Substitutions in a minibinder against ribosomal RNA small subunit methyltransferase G

The target was ribosomal RNA small subunit methyltransferase G from Spirochaetota.

Target sequence: MNHEPLLARGLAALDFDISSGILDKLIQYLDEIERWNPLYGLVSAEGEDLVIKHVLDSLSPWRVLAELLASLDSSIARNGMATVIDIGTGAGFPGIPLAIAFPERPFVLIERLEKRVRFLESAITLLGLSNVEIRQGTAENEQEAFQCVVFRALRPFGDKKLFRSIWKKIQPGGALFAYKGRLMHARLELAELSEDAVLGNLAARAQIVSVWVPFLEEERCVVIARKA

Starting binder sequence: MTRSKKLDRVYYRYYVAMVNDKGEEYAEGPGAEELDRFYNALKSGKISDEQIEELKKKIDAAEEKLGSEEYEELHELVLKYVEEAER

Backbone model:
């Protein structure tokens, strides 16, 4: 599939400078996904949906994320740059598109399944992404506290065991940045947490920010929560 | 809990069941129209208290088993009641 025309229009609509090489790297990434997908089942999306619902979706909140990261850099980062941790990255969404867009920023992509880890390692080598580290495992197994956690298509917040473990791992002053679909669903997910001893803190500190994905008519938002 | 909040919870539990069965990408994409119709039907006042209790029983079964058969039965019941409410 030739993804370049749609991807270039989407990147322009998100105000990316495509002369920066982001377009070429994203095309290489999409080609690699399509090459592995017949055997590995990395994504269910094909054609235009792969571009719109995965790549452009991942990039859509980049300004909101950049603002959060600037705040984290000044408040909690020891070397001036907070690390972004993508939990359950799967085929690398949102982590790889974001790492391409923020080439100087350290990213850690956590994925449990060995087949997906193999793909991710191949992809970061092909793309020359020196700012990305792949770790096989779960958030619970990580030894270090998290500065900025991102995730997309992981679980509803009502999966309290999972999200207690993630929220506890976020260091004081750190942040959670969750890709969600509809505002109504995000609100209902957060409402389920209000009386949880741990996750009530997440719910109380969360804000929901609408985002626009080029060419997508479906609602998208991100949930952002700073931990005290 | 108000009736509106109780219906929101029934909707949320169905949404979670769909995520458990087909994934969040499905629920926020191909399944989104079904979810809209269900939410609107629940808020319309046209789904009776008896029908709500039957939905809750099917949701309970789907949550307990996390099986495709239980979700399929729940989905069929939701579709039936939504279509009746839209009539």
């Amino acid at each position: 599939m030739n993804h370049e025309p749609l991807l270039a229009r989407g990147l322009a609509a998100l105000d990316f400078d495509i002369s920066s090489g982001i377009l070429d790297k994203l095309i290489q990434y999409l080609d690699e996904i399509e090459r592995w997908n017949p055997l590995y089942g990395l994504v269910s999306a094909e054609g235009e949906d792969l571009v719109i619902k995965h790549v452009l979706d991942s990039l859509s909140p980049w300004r909101v994320l950049a603002e959060l990261l600037a705040s984290l850099d000044s408040s909690i980062a020891r070397n001036g740059m907070a690390t972004v941790i993508d939990i359950g990255t799967g085929a690398g969404f949102p982590g790889i598109p974001l790492a391409i867009a923020f080439p100087e920023r350290p990213f850690v992509l956590i994925e449990r399944l060995e087949k997906r880890v193999r793909f991710l390692e191949s992809a970061i080598t092909l793309l020359g992404l020196s700012n990305v580290e792949i770790r096989q495992g779960t958030a619970e197994n990580e030894q270090e506290a998290f500065q900025c956690v991102v995730f997309r298509a992981l679980r509803p917040f009502g999966d309290k065991k999972l999200f207690r473990s993630i929220w506890k791992k976020i260091q004081p002053g750190g942040a959670l940045f969750a890709y969600k679909g509809r505002l109504m669903h995000a609100r209902l997910e957060l409402a389920e947490l209000s009386e949880d001893a741990v996750l009530g803190n997440l719910a109380a500190r969360a804000q929901i920010v609408s985002v626009w994905v080029p060419f997508l008519e479906e609602e998208r938002c991100v949930v952002i929560a700073r931990k005290a | 809990m108000t009736r509106s909040k109780k219906l929101d919870r029934v909707y949320y539990r169905y949404y979670v069941a769909m995520v458990n069965d087909k994934g969040e990408e499905y629920a926020e994409g191909p399944g989104a129209e079904e979810l809209d119709r269900f939410y609107n039907a629940l808020k319309s006042g046209k789904i009776s208290d008896e029908q709500i209790e039957e939905l809750k029983k099917k949701i309970d079964a789907a949550e307990e088993k996390l099986g495709s058969e239980e979700y399929e039965e729940l989905h069929e019941l939701v579709l039936k009641y939504v279509e009746e409410a839209e009539r």

All structures and effects on binding described here were computed predictions, not measurements.

The first mutant changed binder Pro30 to Lys and Ala61 to Leu, and was predicted to bind the target more strongly. Neither position, one in a loop and the other in helix 4, touched the target steadily before or after. The contacts therefore did not explain the gain, and neither substitution could be credited alone. This mutant became the parent sequence, the best design so far and the basis for further changes.

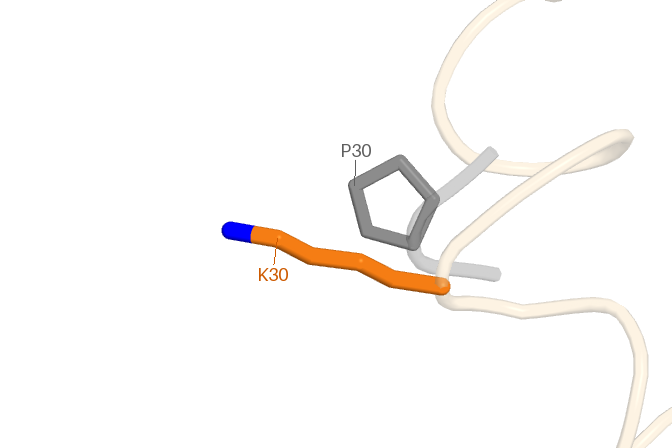
Pro30 to Lys, with no target residue near enough to draw; in the close-ups, the old side chain is gray, the new one orange and target residues blue. Dashes in these pictures mark polar contacts in a single prediction; some don't hold up in repeat predictions, and the text doesn't count them.

After Leu55 to Ala, in helix 4, predicted binding improved. Neither side chain had a lasting contact with the target, and elsewhere binder Glu28 stopped resting against target Arg182. Nothing at the interface accounted for the benefit. Ala55 was kept in the parent sequence.

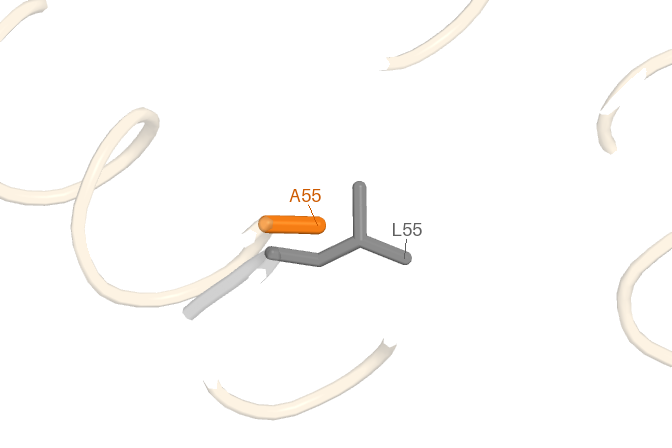
Leu55 to Ala, with no target residue close enough to show.

Applied to the parent sequence, Asp8 to His was predicted to disfavor binding. In helix 1, the aspartate had only grazed target Leu188, whereas the histidine lay firmly against it. Closer contact thus brought no advantage, for reasons the contacts left open, and Asp8 stayed.

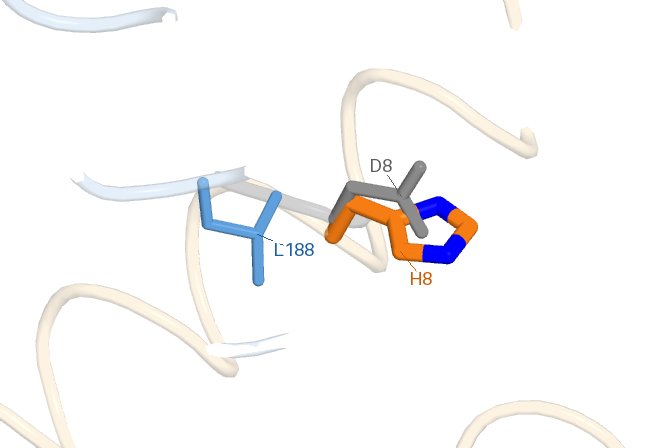
Asp8 to His, beside target Leu188.

Asn20 to Glu, also in helix 1, gave a binder modelled as about equivalent to the parent sequence. A hydrogen bond to target Arg155 became a salt bridge with the same residue. Charge pairs exposed to water often gain little over neutral hydrogen bonds, which may have applied here. Asn20 was retained.

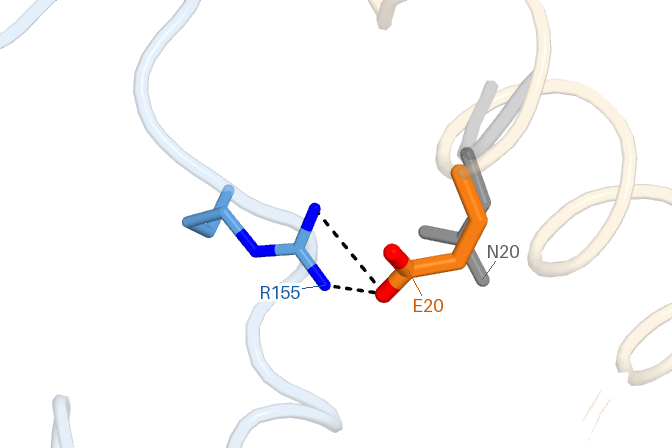
Asn20 to Glu, beside target Arg155.

With Tyr12 to Lys, the computed interaction was severely undermined. The tyrosine ring in helix 1 had lain across target Leu188, Glu189 and Glu192, and the mutant could not be placed reliably on the target. Although lysine might seem suited to two glutamates, the result suggested that the broad aromatic surface mattered more than complementary charge. The substitution was dropped.

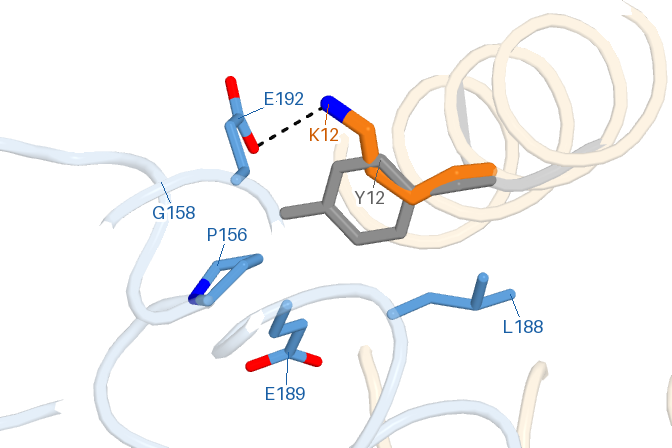
Tyr12 to Lys, with target Pro156, Gly158, Leu188, Glu189 and Glu192.

For Leu35 to Val, in helix 3, predicted affinity fell far below that of the parent sequence. Leucine had lightly touched target Arg182 and His185, while valine reached only Arg182. Binder Glu25 gained a hydrogen bond to target Ser44, but binder Glu28 lost both its contact with target Gly181 and its hydrogen bond to the Arg182 backbone. The shorter, branched valine may have supported the neighboring interface less well. Leu35 stayed.

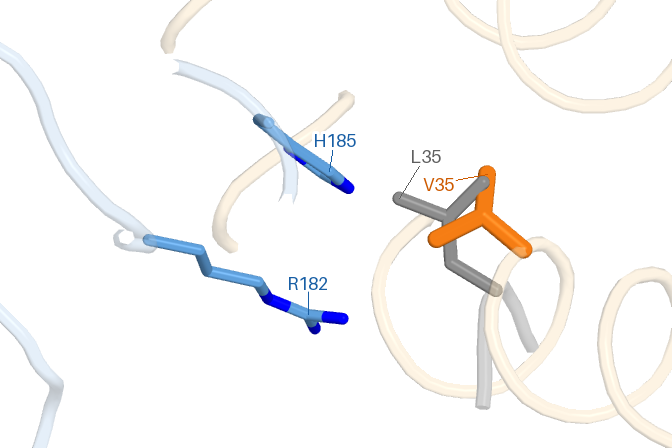
Leu35 to Val, with target Arg182 and His185.

The mutant carrying Gly29 to Pro was predicted to bind far less strongly. The glycine sat in a loop, just brushing target Glu218, and with proline no dependable binding arrangement emerged. Glycine takes little room and allows backbone angles that proline forbids, so either property could have been needed. Proline was not adopted.

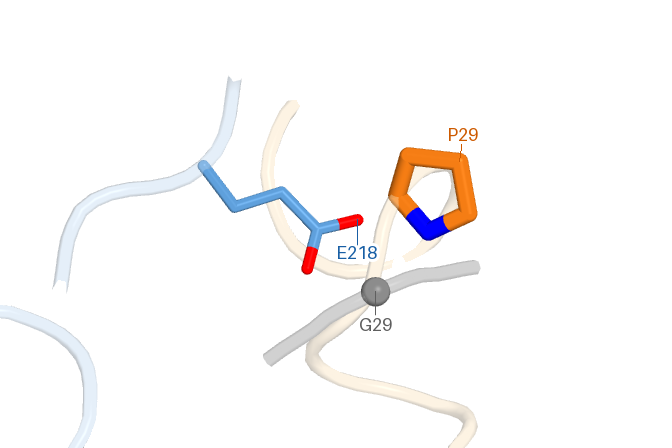
Gly29 to Pro, near target Glu218.

Modelled binding deteriorated sharply after Tyr11 to Arg. From helix 1, the tyrosine had nestled against target Met184, His185 and Leu188 and hydrogen bonded to His185. With arginine, the position of the binder became uncertain. A flexible, charged side chain was probably a poor replacement for a ring on this largely nonpolar patch, and Tyr11 was kept.

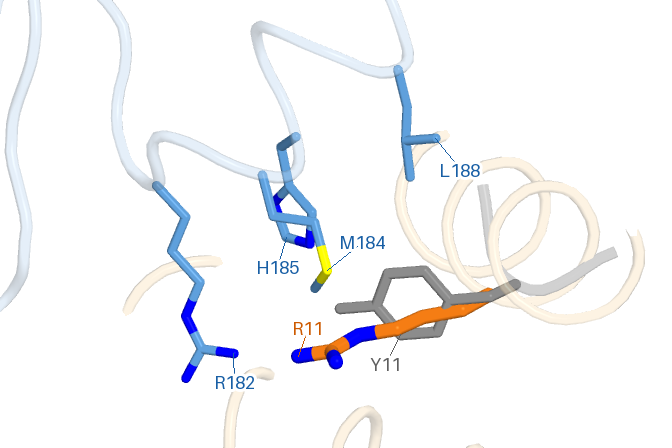
Tyr11 to Arg, with target Arg182, Met184, His185 and Leu188.

Together, Leu35 to Val and Asp36 to Asn were predicted to disfavor binding heavily. In the parent sequence, these helix 3 residues supplied light contacts with target Arg182 and His185 and, from Asp36, a salt bridge to Arg182. The mutant yielded no trustworthy complex. Asparagine lacks the charge for that bridge, but Val35 alone had already been very costly, so the effect of Asn36 remained unknown. Neither was carried forward.

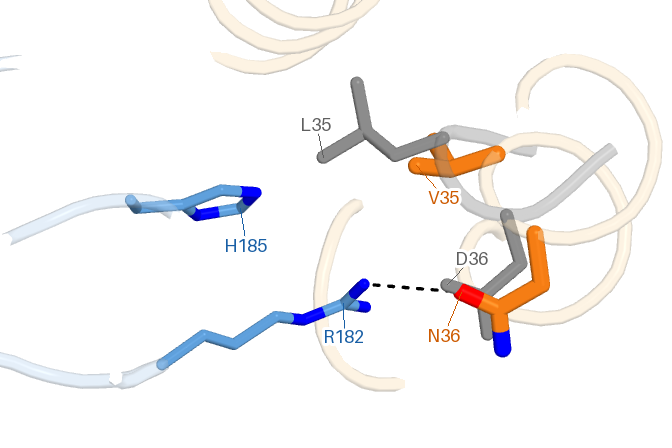
Asp36 to Asn and Leu35 to Val, with target Arg182 and His185.

Relative to the parent sequence, Gly29 to Asp made a much poorer predicted binder. In place of glycine's faint contact with target Glu218, the aspartate lay against target Lys53 and formed a salt bridge with it, but also approached the like-charged target Asp49. The backbone of binder Ala32 gained a hydrogen bond to target Arg182. Repulsion may have contributed, although the loss with uncharged proline pointed to a more general need for glycine in this loop. Gly29 remained.

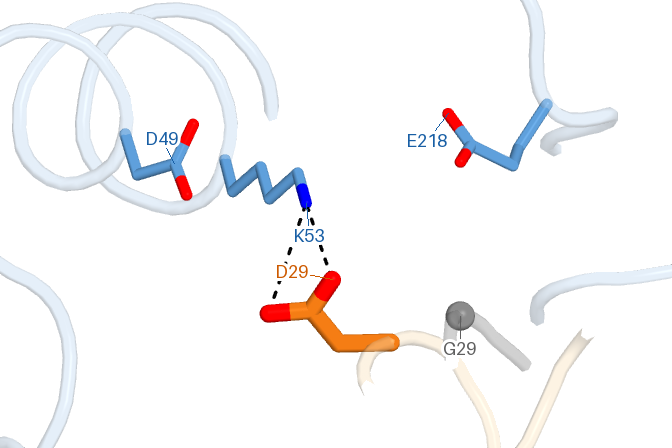
Gly29 to Asp, with target Asp49, Lys53 and Glu218.

With Asp21 to Glu in helix 1 and Tyr71 to Phe in helix 5, the predicted interaction was weakened. Neither position engaged the target steadily in either design. The contacts offered no explanation, the two conservative substitutions could not be judged separately, and both were discarded.

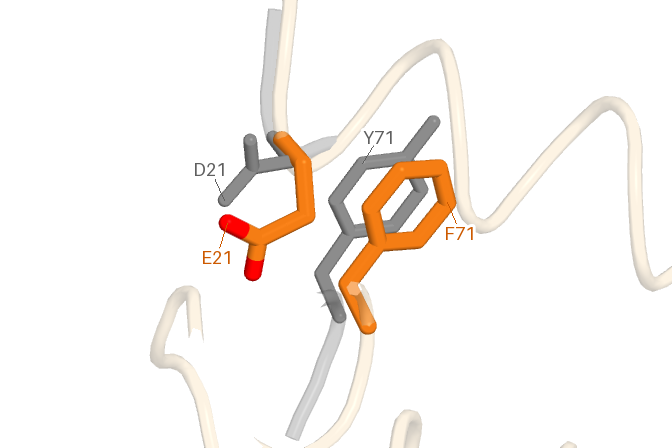
Asp21 to Glu and Tyr71 to Phe, with no target residue within drawing range.

For Glu28 to Gln, in helix 2, computed affinity was diminished. The glutamate had rested against target Gly181 and His185 and hydrogen bonded to both His185 and the backbone of target Arg182. Glutamine preserved only the contact with Gly181. A carboxylate accepts hydrogen bonds at both oxygens, and exchanging one for an amide donor probably spoiled the match. Glu28 was retained.

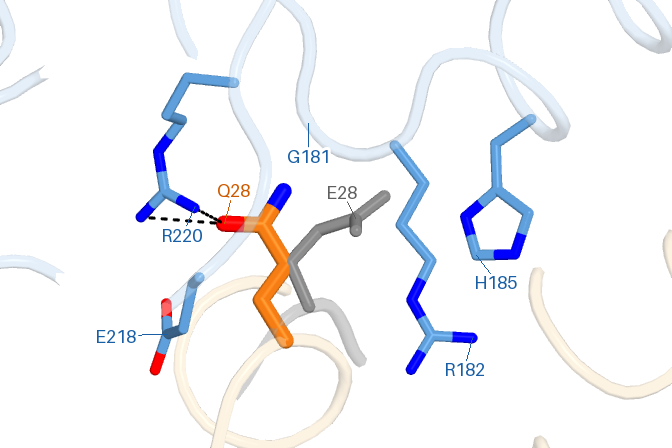
Glu28 to Gln, with target Gly181, Arg182, His185, Glu218 and Arg220.

A mutant combining Tyr12 to Gln with Val19 to Ile was expected to bind far less strongly. In helix 1, Tyr12 had covered target Leu188, Glu189 and Glu192, and Val19 had met target Pro156. The mutant could not be positioned with confidence. Loss of the ring was a plausible cause, given the result with Lys12, but a contribution from Ile19 could not be excluded. The parent sequence was unchanged.

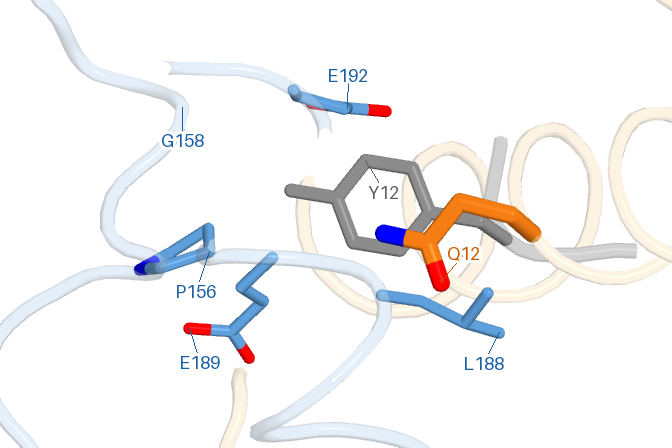
Tyr12 to Gln, with target Pro156, Gly158, Leu188, Glu189 and Glu192.

After Val19 to Met, predicted binding deteriorated. Both side chains lay against target Pro156, so the contacts alone did not explain the difference. The longer, more flexible methionine found no new partner, and a compact side chain may have fitted the proline ring better. Val19 stayed.

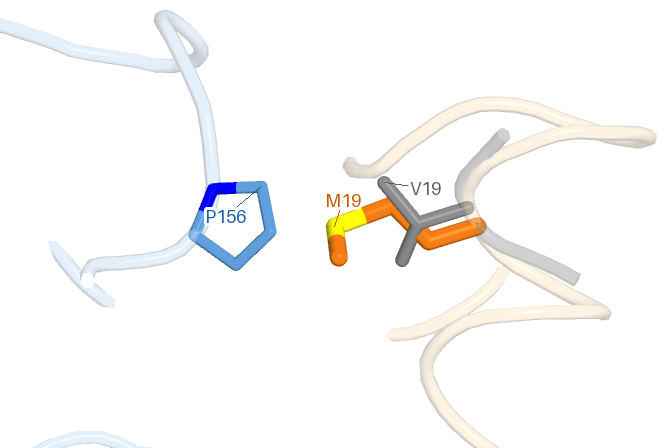
Val19 to Met, beside target Pro156.

Applied to the parent sequence, Ala32 to Val was predicted to favor binding. In helix 3, alanine had scarcely reached target Arg182, whereas valine sat snugly against it. An arginine side chain has a nonpolar stem, and the added methyl groups plausibly filled space alongside it. Val32 entered the parent sequence.

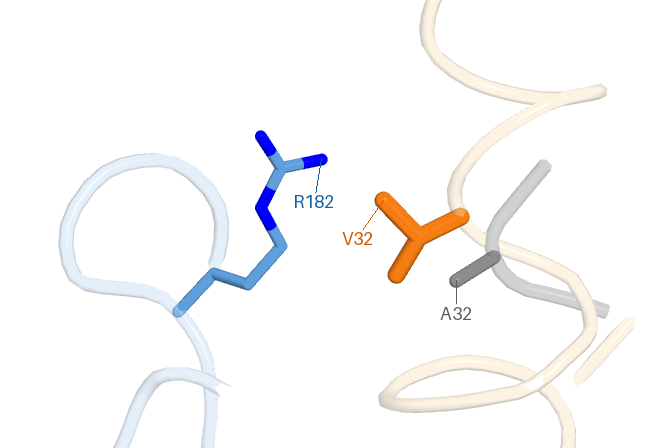
Ala32 to Val, beside target Arg182.

Gly29 to Asp, now made in the parent sequence containing Val32, gave a much poorer binder in the prediction. Aspartate again leaned on target Lys53 and formed a salt bridge with it, this time close to the like charge of target Glu218, which glycine had merely skimmed. Binder Glu25 gained a hydrogen bond to target His54, while binder Glu28 came near the negative charge of target Glu189. These shifts were consistent with a side chain at position 29 disturbing the local fit, and glycine was kept.

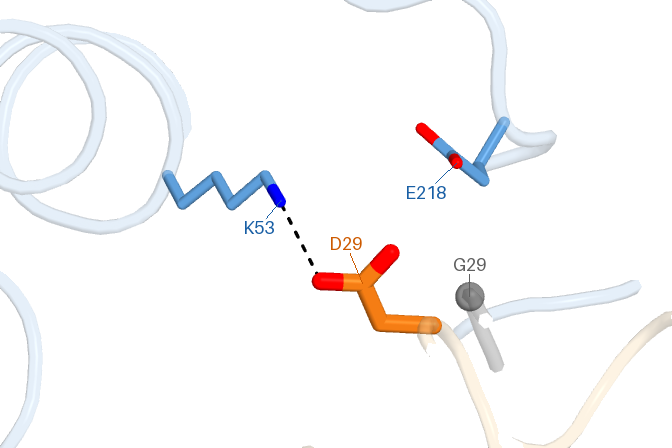
Gly29 to Asp, with target Lys53 and Glu218.

With Glu24 to Met, in helix 2, the modelled interaction was essentially undisturbed. Glutamate had made glancing contacts with target Ala153, Leu154, Tyr179, Lys180 and Gly181, while methionine settled against target Pro156. Trading loose contacts for a nonpolar one apparently came out even, and Glu24 remained.

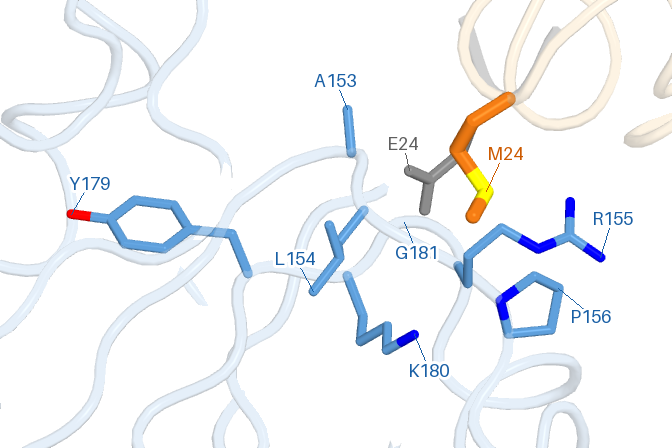
Glu24 to Met, with target Ala153, Leu154, Arg155, Pro156, Tyr179, Lys180 and Gly181.

For Tyr15 to Asp, in helix 1, predicted affinity was greatly diminished. The tyrosine had lain against target His185, and the mutant had no reliable placement on the target. Aspartate probably failed to cover the histidine ring and may also have been repelled by nearby target Glu189. The substitution was not kept.

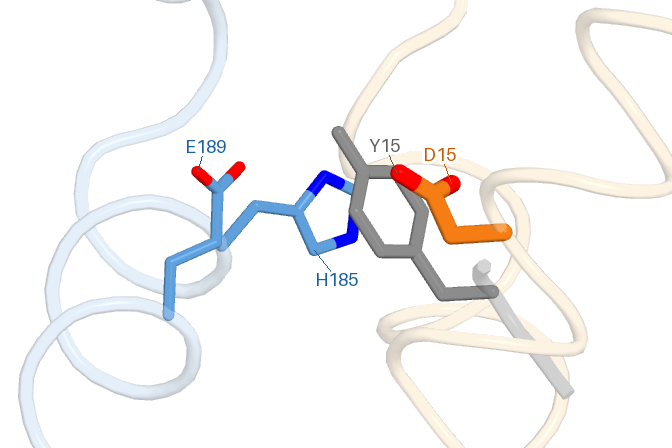
Tyr15 to Asp, laid onto the pose of the earlier design, with target His185 and Glu189.

The best design overall carried Pro30 to Lys, Ala32 to Val, Leu55 to Ala and Ala61 to Leu. It was predicted to bind far better than the starting sequence, with a confidently modelled interface.

Final binder sequence: MTRSKKLDRVYYRYYVAMVNDKGEEYAEGKGVEELDRFYNALKSGKISDEQIEEAKKKIDLAEEKLGSEEYEELHELVLKYVEEAER

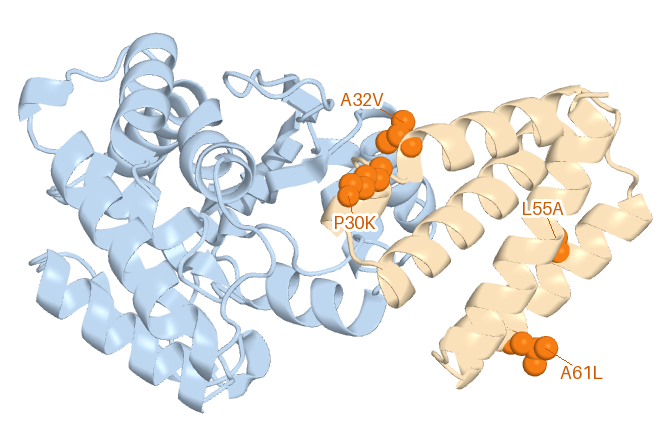
The whole final complex, with the target pale blue, the binder pale orange and the side chains that differ from the start as orange spheres.

The predictions favored a binder that laid aromatic rings along the target helix bearing Met184, His185, Leu188, Glu189 and Glu192. Binder Tyr11, Tyr12 and Tyr15 supplied these rings, and a charged replacement for any of them was very costly. Beside them, the models preferred a carboxylate at binder position 28 to hydrogen bond with target His185 and the Arg182 backbone, supported, it seemed, by leucine at 35 and glycine at 29. Compact nonpolar side chains suited binder position 32, against target Arg182, and position 19, against target Pro156. Binder Arg9 and Asp36 formed salt bridges with target Glu192 and Arg182, and binder Tyr39 rested on target Met184, although none was tested alone. Binder positions 20 and 24 tolerated the alternatives tried.

The predictions argued against removing those rings, neutralizing Glu28, shortening Leu35, replacing Gly29, or putting methionine at 19 or histidine at 8. They also gave no reason to value a new salt bridge for its own sake, since those introduced at binder positions 20 and 29 brought no gain in predicted binding.